Q: What is the target?

A: An Xre-family transcriptional regulator from Zhongshania sp., possibly just one domain of it. The binder is an antibody Fv.

Q: Here is the target's sequence: MSTPNDSVFKLRLQQTRKLRELSQDELANKAELPSTTISHFESGKRKPSFDNLRKLADALEVSIDYLMGRTNKLSGNQSTEAEIFRDYENLTDDDRELARDFMARLAKRKKDK

And here are the starting heavy and light chains: VH: DVQLQESGPSLVKPSQTLSLTCSVTGDSIENQFWSWIRKFPGNRLEYMGYVFDERYKRYNPSLKSRISITRDTSKNQYYLDLNSVTTEDTATYYCANLDEGYWGQGTLVTVSA VL: DIVLTQSPATLSVTPGNSVSLSCRASQSVSNELHWYQQKSHESPRLLIKFADTRESGIPSRFSGSGSGTDFTLSINSVETEDFGMYFCQQDNRSPFTFGGGTKLEIK

A model of the two together, with the target as the first chain:
Amino acid sequence: MSTPNDSVFKLRLQQTRKLRELSQDELANKAELPSTTISHFESGKRKPSFDNLRKLADALEVSIDYLMGRTNKLSGNQSTEAEIFRDYENLTDDDRELARDFMARLAKRKKDK
Amino acid sequence: DVQLQESGPSLVKPSQTLSLTCSVTGDSIENQFWSWIRKFPGNRLEYMGYVFDERYKRYNPSLKSRISITRDTSKNQYYLDLNSVTTEDTATYYCANLDEGYWGQGTLVTVSA
Amino acid sequence: DIVLTQSPATLSVTPGNSVSLSCRASQSVSNELHWYQQKSHESPRLLIKFADTRESGIPSRFSGSGSGTDFTLSINSVETEDFGMYFCQQDNRSPFTFGGGTKLEIK
């Protein structure tokens, strides 16, 4: 399917939802939108408001820019960071201290790119 | 115009690995879902899995211990590896981008001694 | 796995007549049900996406309807080029699945 520039949103919405392994109903619930709204966005029957875009971007853990096609950078940083944080919270206190020290050492190296 | 073309062996012995290549022309394979589907004798279609990138892949659970789907963006190709094949894996194999409706022509792979 | 049951398995029709093909899902797939045509020796061709949205280049005699679990592909005034296999496909939940197909053949 060749999409016009004004249709990039519906493709990105479908793709990102699939990447997050969500059904339309599950995304709707997470974004606090009606499920018929998601199906209409993805089929192209409706265009989202800015408030819809914000809710979708938050629920999908991507930027509004990504959904609108302004960047190709799929931001999984928050989901990856959330996974790292959950792993961190499951550590013992001693292991948390070790993890913090390791992260601090890596942060000192960030200029090495 | 986007074209997909499967290539690989037409005959594979049981217990071997079936390896197929899908060559994509007319569009980049980046930032899109690329799937493998097979059609058994008797017209039954089975969705095998997809690759989006190295981080985002999903396989049919019936195959997940045997299947690998990978890509090479520099060649604009993606690949199917199916391990430990049996005669039940005899089918026509298609590469496809289901979001856009692009399909290859299909390649018949026969598994026999 | 979501099972898609297509009926009838074979449908014989005289060109010019209209037909309806059924696809029933074992659980709701919302509007994430898509229709394909596959003629002999060809790859599948996407006809209808999201239950009722006709793909570019698909003749207007093809239409789709339904949501949830019950879906219909309608072909008004069947032409000789329409004979072949028709499959429904869902991508609401993994693993994605196809129906068993309906063979449309000349009467």

Where is the site?

A: Mostly on the target's helical stretch from Leu11 to Arg20 and the residues that follow, through Glu26. Ser39, Glu42, Ser43, Lys45, Asn72 and Leu74 lie around it. Numbering is sequential along each chain, with no antibody scheme. All structures and outcomes here are computed, and none is measured. Each candidate is made from, and compared with, the best design so far, called the template.

Q: Is light Asn92Asp tolerated without loss of affinity?

A: No, affinity is predicted to fall. In CDR-L3, Asn92 only grazes the target's Ser23 and Gln24. Aspartate adds a negative charge there, but the candidate has no reliable pose, so the contacts offer no explanation.

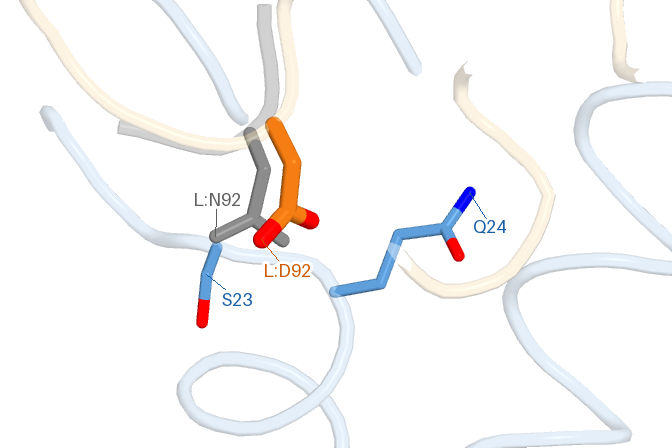
Light Asn92Asp near Ser23 and Gln24, with the old side chain gray, the new one orange and target residues blue. In every panel, a dashed line is a polar contact in that particular model; a bond that most other predictions lack is treated as absent in the text.

Q: Are heavy Arg58Gln and light Arg93Lys together likely to reinforce the interaction?

A: No, they likely undermine it. Heavy Arg58, in CDR-H2, forms a salt bridge with the target's Glu21, and light Arg93, in CDR-L3, forms one with Glu26. Glutamine drops the charge, while lysine keeps it with less reach. No dependable pose emerges, and neither mutation can be blamed individually.

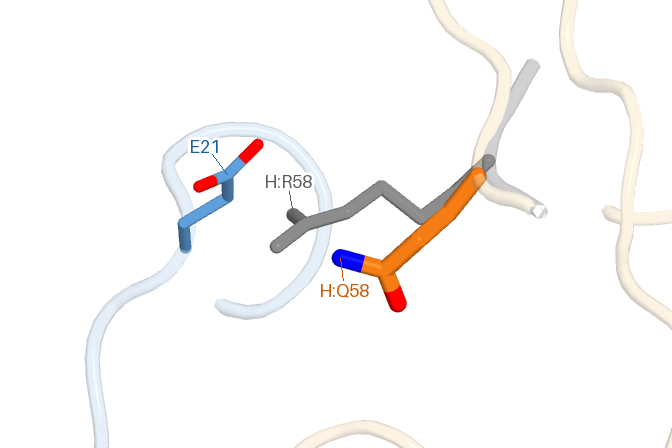
Heavy Arg58Gln beside the target's Glu21.

Q: Does the light Ser30Asn candidate retain, exceed or fall short of the template's binding?

A: It is predicted to exceed it. Ser30, in CDR-L1, hydrogen-bonds to the target's Gln24, and the longer asparagine reaches Asp25 as well, which may explain the gain. Elsewhere, heavy Phe33 and Asp99 lose contact with the target's Lys18, and Asp99 bonds to Gln15. This becomes the template.

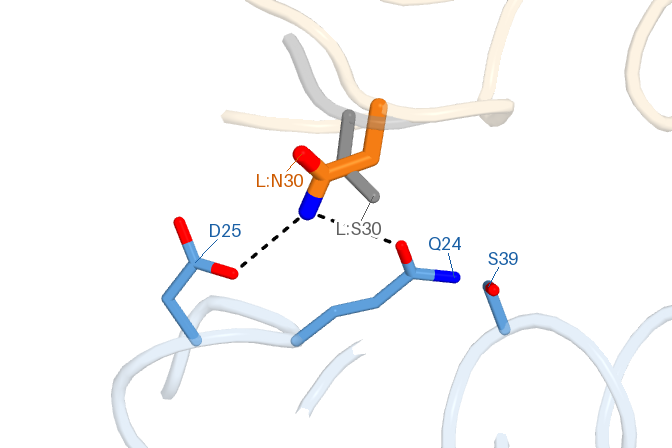
Light Ser30Asn with the target's Gln24, Asp25 and Ser39.

Q: On this template, does light Asn92Asp disrupt association?

A: Yes, predicted association suffers. Where asparagine merely brushes the target's Arg17 and Ser23, aspartate forms a salt bridge with Arg17, rests against Ser23 and bonds to the Gln24 backbone. Heavy Asp99 also regains Lys18, although light Asn30 loses its hydrogen bond to Gln24. These mostly attractive contacts do not account for the decline, and the mutation is dropped.

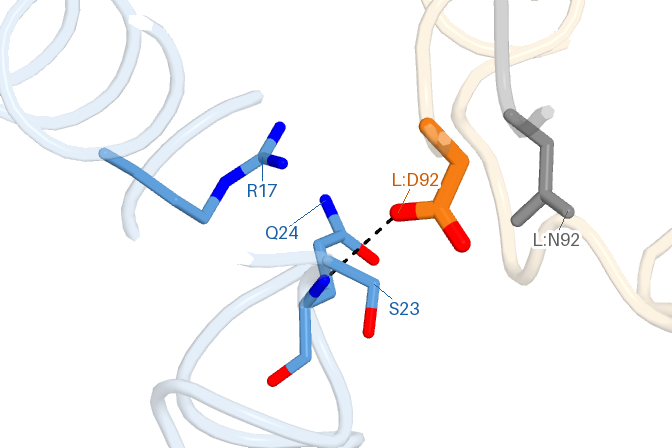
Light Asn92Asp with the target's Arg17, Ser23 and Gln24.

Q: How would you characterise the impact of heavy Phe33Ile on the bound state?

A: The modelled bound state is greatly stabilised. Phe33, in CDR-H1, lies against the target's Gln15 and Leu19, and isoleucine adds Lys18. Heavy Tyr50 now meets Leu19, and heavy Asp99 recovers its salt bridge with Lys18. The smaller, branched side chain probably lets its neighbours settle closer to the helix. Ile33 joins the template.

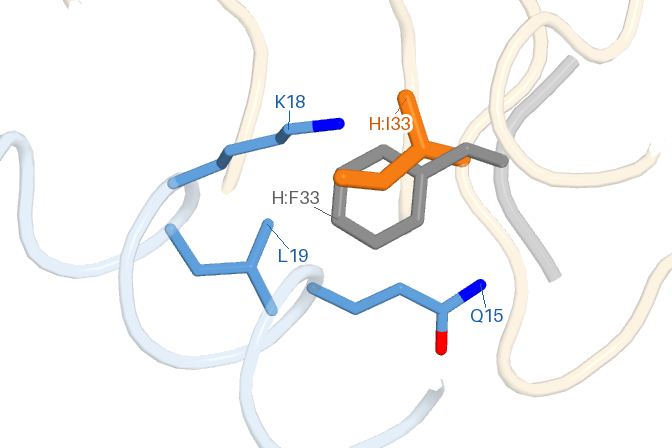
Heavy Phe33Ile against the target's Gln15, Lys18 and Leu19.

Q: Are heavy Asn31Tyr and heavy Tyr56Ala tolerated together?

A: No, predicted affinity is reduced. At position 31, tyrosine keeps asparagine's contact with the target's Asn72 and adds a backbone hydrogen bond to Gln15. In CDR-H2, Tyr56 covers the target's Leu19 and Leu74 and bonds to Arg20, whereas alanine scarcely reaches Leu19. Losing that ring is the likelier cause, though the pair cannot be separated.

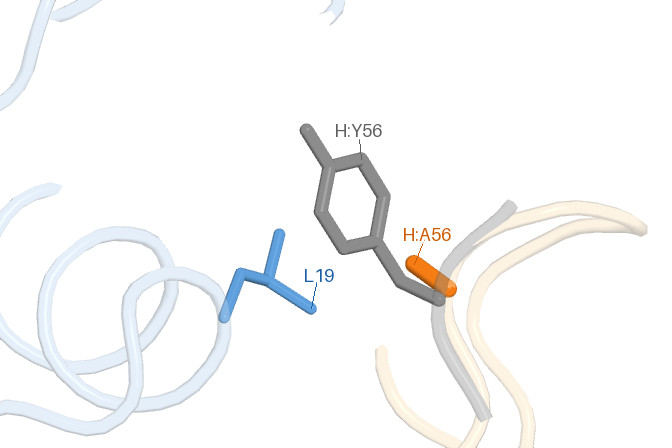
Heavy Tyr56Ala near the target's Leu19, with the old binder superimposed on the new pose.

Q: Is light Phe96Tyr likely to reinforce the interaction?

A: No, it likely leaves it about as is. Either ring at this CDR-L3 position leans on the target's Lys18, and the hydroxyl finds no new target partner. The template keeps phenylalanine.

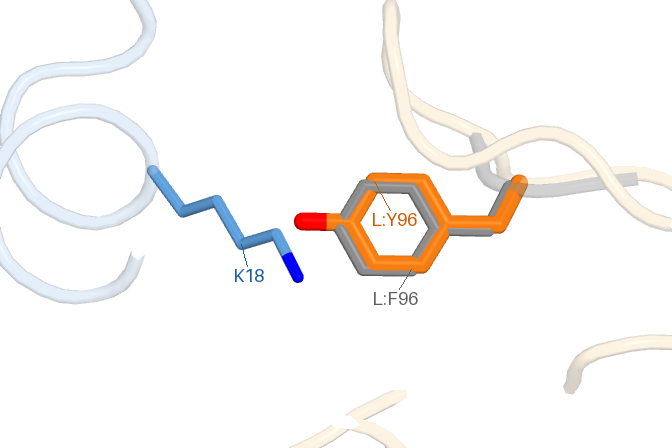
Light Phe96Tyr beside the target's Lys18, with the old binder superimposed on the new pose.

Q: Does heavy Gln32Asn retain, exceed or fall short of the template's binding?

A: It roughly retains it in the prediction. The shorter amide turns a glancing CDR-H1 contact with the target's Gln15 into a hydrogen bond, and heavy Glu100 comes up against Leu11. Such a bond may simply replace one made to water. Gln32 stays.

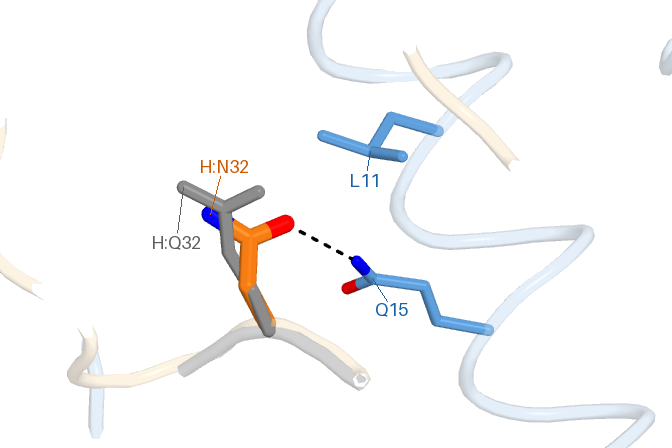
Heavy Gln32Asn with the target's Leu11 and Gln15.

Q: Does light Phe96Trp disrupt association?

A: No, modelled association is essentially unaffected. Tryptophan sits against the target's Lys18 as phenylalanine does. All three aromatic side chains seem to serve equally here, and the template is unchanged.

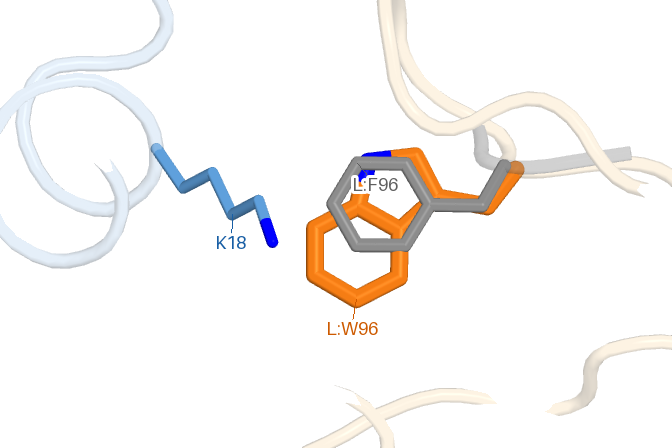
Light Phe96Trp beside the target's Lys18.

Q: What is the impact of heavy Arg55Tyr on the bound state?

A: It is predicted to be little altered. Arg55, in CDR-H2, skims the target's Leu74 and Ser75, while tyrosine skims Arg86 and Asp87. Heavy Phe52 loses Leu74 and light Asn30 loses its bond to Gln24, at no evident cost. The position looks peripheral, and arginine stays.

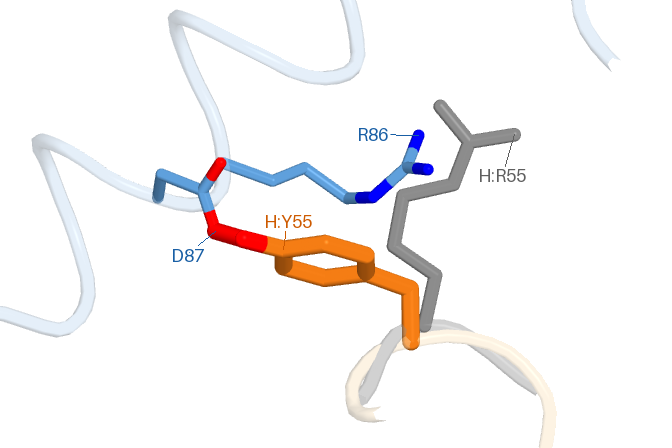
Heavy Arg55Tyr near the target's Arg86 and Asp87, with the old binder superimposed on the new pose.

Q: Is heavy Phe52Met tolerated without loss of affinity?

A: No, predicted affinity drops sharply. Phe52, in CDR-H2, presses against the target's Leu19 and Leu74, and with methionine no convincing pose is found. A flexible chain, though hydrophobic, may be a poor substitute for a broad, rigid ring.

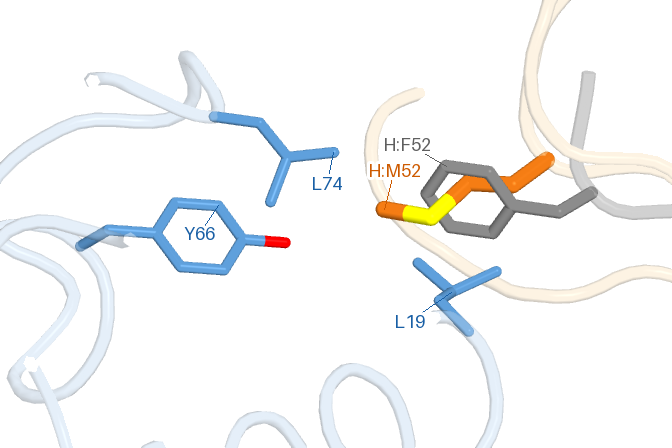
Heavy Phe52Met with the target's Leu19, Tyr66 and Leu74.

Q: Are heavy Phe52Ile and light Arg93His likely to reinforce the interaction?

A: No, they likely undermine it severely, and the pose is again uncertain. Isoleucine removes the ring from the target's Leu19 and Leu74, while the short, mostly neutral histidine is ill suited to Arg93's salt bridge with Glu26. Either mutation, or both, could be responsible.

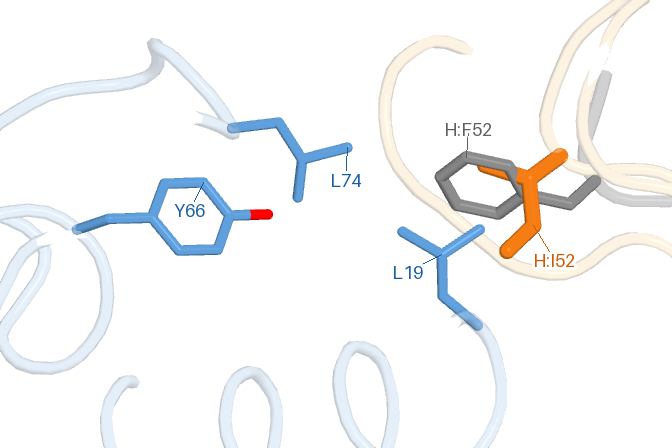
Heavy Phe52Ile with the target's Leu19, Tyr66 and Leu74.

Q: Does heavy Phe52Trp retain, exceed or fall short of the template's binding?

A: It is expected to retain it, more or less. Tryptophan keeps the contacts with the target's Leu19 and Leu74 and extends to Gln15. Alongside methionine and isoleucine, this suggests that an aromatic face matters and extra size adds little. Phe52 stays.

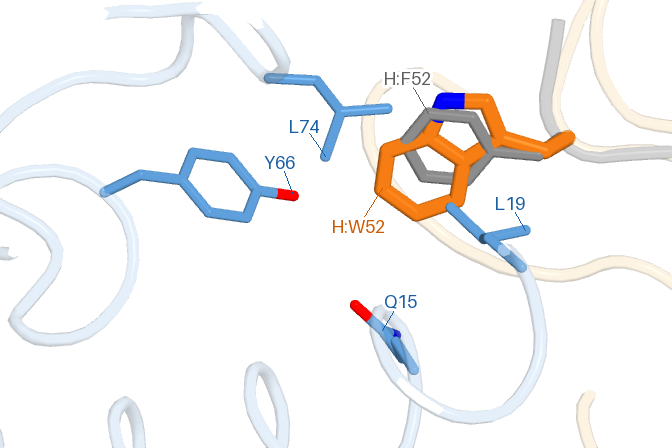
Heavy Phe52Trp with the target's Gln15, Leu19, Tyr66 and Leu74.

Q: Does heavy Tyr50Pro disrupt association?

A: Yes, in the prediction it does. Tyr50, in CDR-H2, rests on the target's Leu19, but proline makes no consistent contact. Heavy Tyr56 shifts from Arg20 and Leu74 to Lys18, which heavy Ile33 loses, and light Lys49 gains a bond to Gln14. Proline probably both uncovers Leu19 and distorts the binder's backbone. Tyr50 remains.

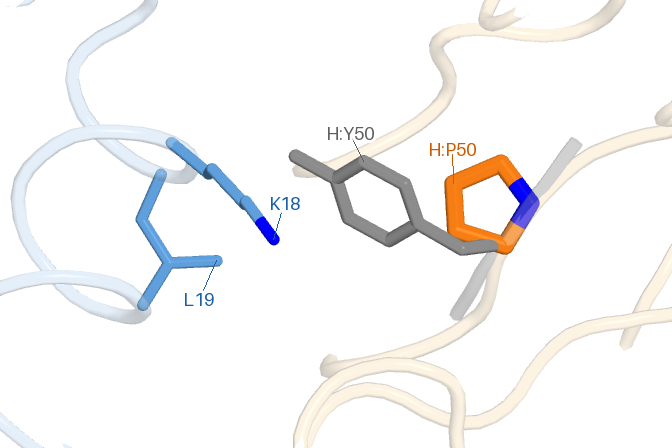
Heavy Tyr50Pro near the target's Lys18 and Leu19.

Q: How would you characterise the impact of heavy Asp99Leu with light Asn92Asp?

A: The computed bound state is stabilised. In CDR-H3, Asp99 touches the target's Leu11 and forms a salt bridge with Lys18, whereas leucine lies along Gln14, Gln15 and Lys18. Light Asp92 replaces faint contacts with a salt bridge and backbone bond to Arg17, packing against Ser23 and Gln24, and a bond to the Gln24 backbone. Lys18 loses heavy Ile33 but gains a salt bridge from light Glu32 and a backbone bond from light Asp91. Light Asn30 loses its bond to Gln24.

Removing one acid may make another easier to accommodate. However, Leu99 is never tried alone, and Asp92 alone fares worse on earlier templates, so the credit goes to the pair. Both are kept.

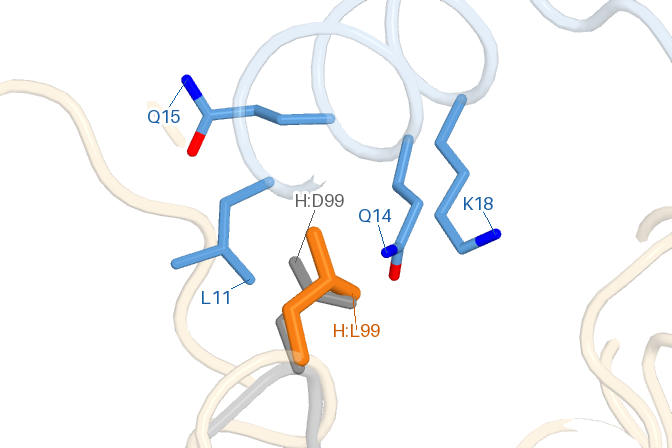
Heavy Asp99Leu with the target's Leu11, Gln14, Gln15 and Lys18.

Q: Which design is best overall?

A: That last candidate, which carries heavy Phe33Ile and Asp99Leu with light Ser30Asn and Asn92Asp. It is predicted to bind far better than the start, with a confidently modelled interface.

Its sequence is: VH: DVQLQESGPSLVKPSQTLSLTCSVTGDSIENQIWSWIRKFPGNRLEYMGYVFDERYKRYNPSLKSRISITRDTSKNQYYLDLNSVTTEDTATYYCANLLEGYWGQGTLVTVSA VL: DIVLTQSPATLSVTPGNSVSLSCRASQSVNNELHWYQQKSHESPRLLIKFADTRESGIPSRFSGSGSGTDFTLSINSVETEDFGMYFCQQDDRSPFTFGGGTKLEIK

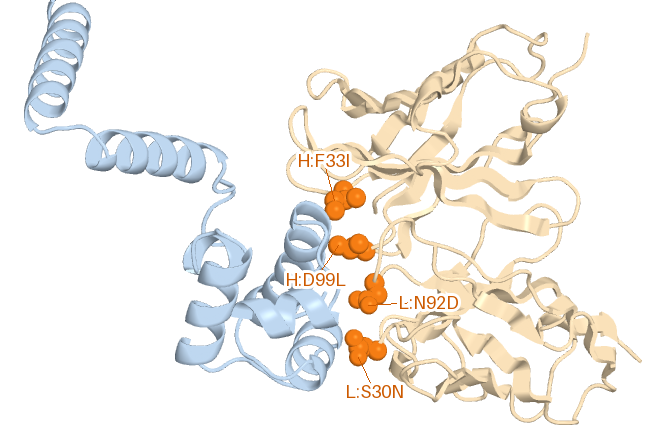
The final complex, with the target pale blue, the binder pale orange and side chains that differ from the start as orange spheres.

Q: What does this target want from a binder?

A: The predictions favor hydrophobic cover for the target's Leu19 and Leu74: a compact isoleucine at heavy 33, tyrosines at heavy 50 and 56, and phenylalanine or tryptophan at heavy 52. Around the target's Arg17 and Lys18, the best design places acids at light 32, 91 and 92, an aromatic ring at light 96 and leucine at heavy 99. Light Asp92 is favored only in the company of that leucine.

At the polar edge, asparagine at light 30 reaches the target's Asp25. Heavy Arg58, light Arg93 and light Asp52 pair with the target's Glu21, Glu26 and Lys45, respectively.

The predictions argue against a non-aromatic residue at heavy 52 or proline at heavy 50 and, less directly, against trimming heavy Tyr56 or replacing those arginines. They also warn that an added salt bridge or hydrogen bond does not by itself make a better design.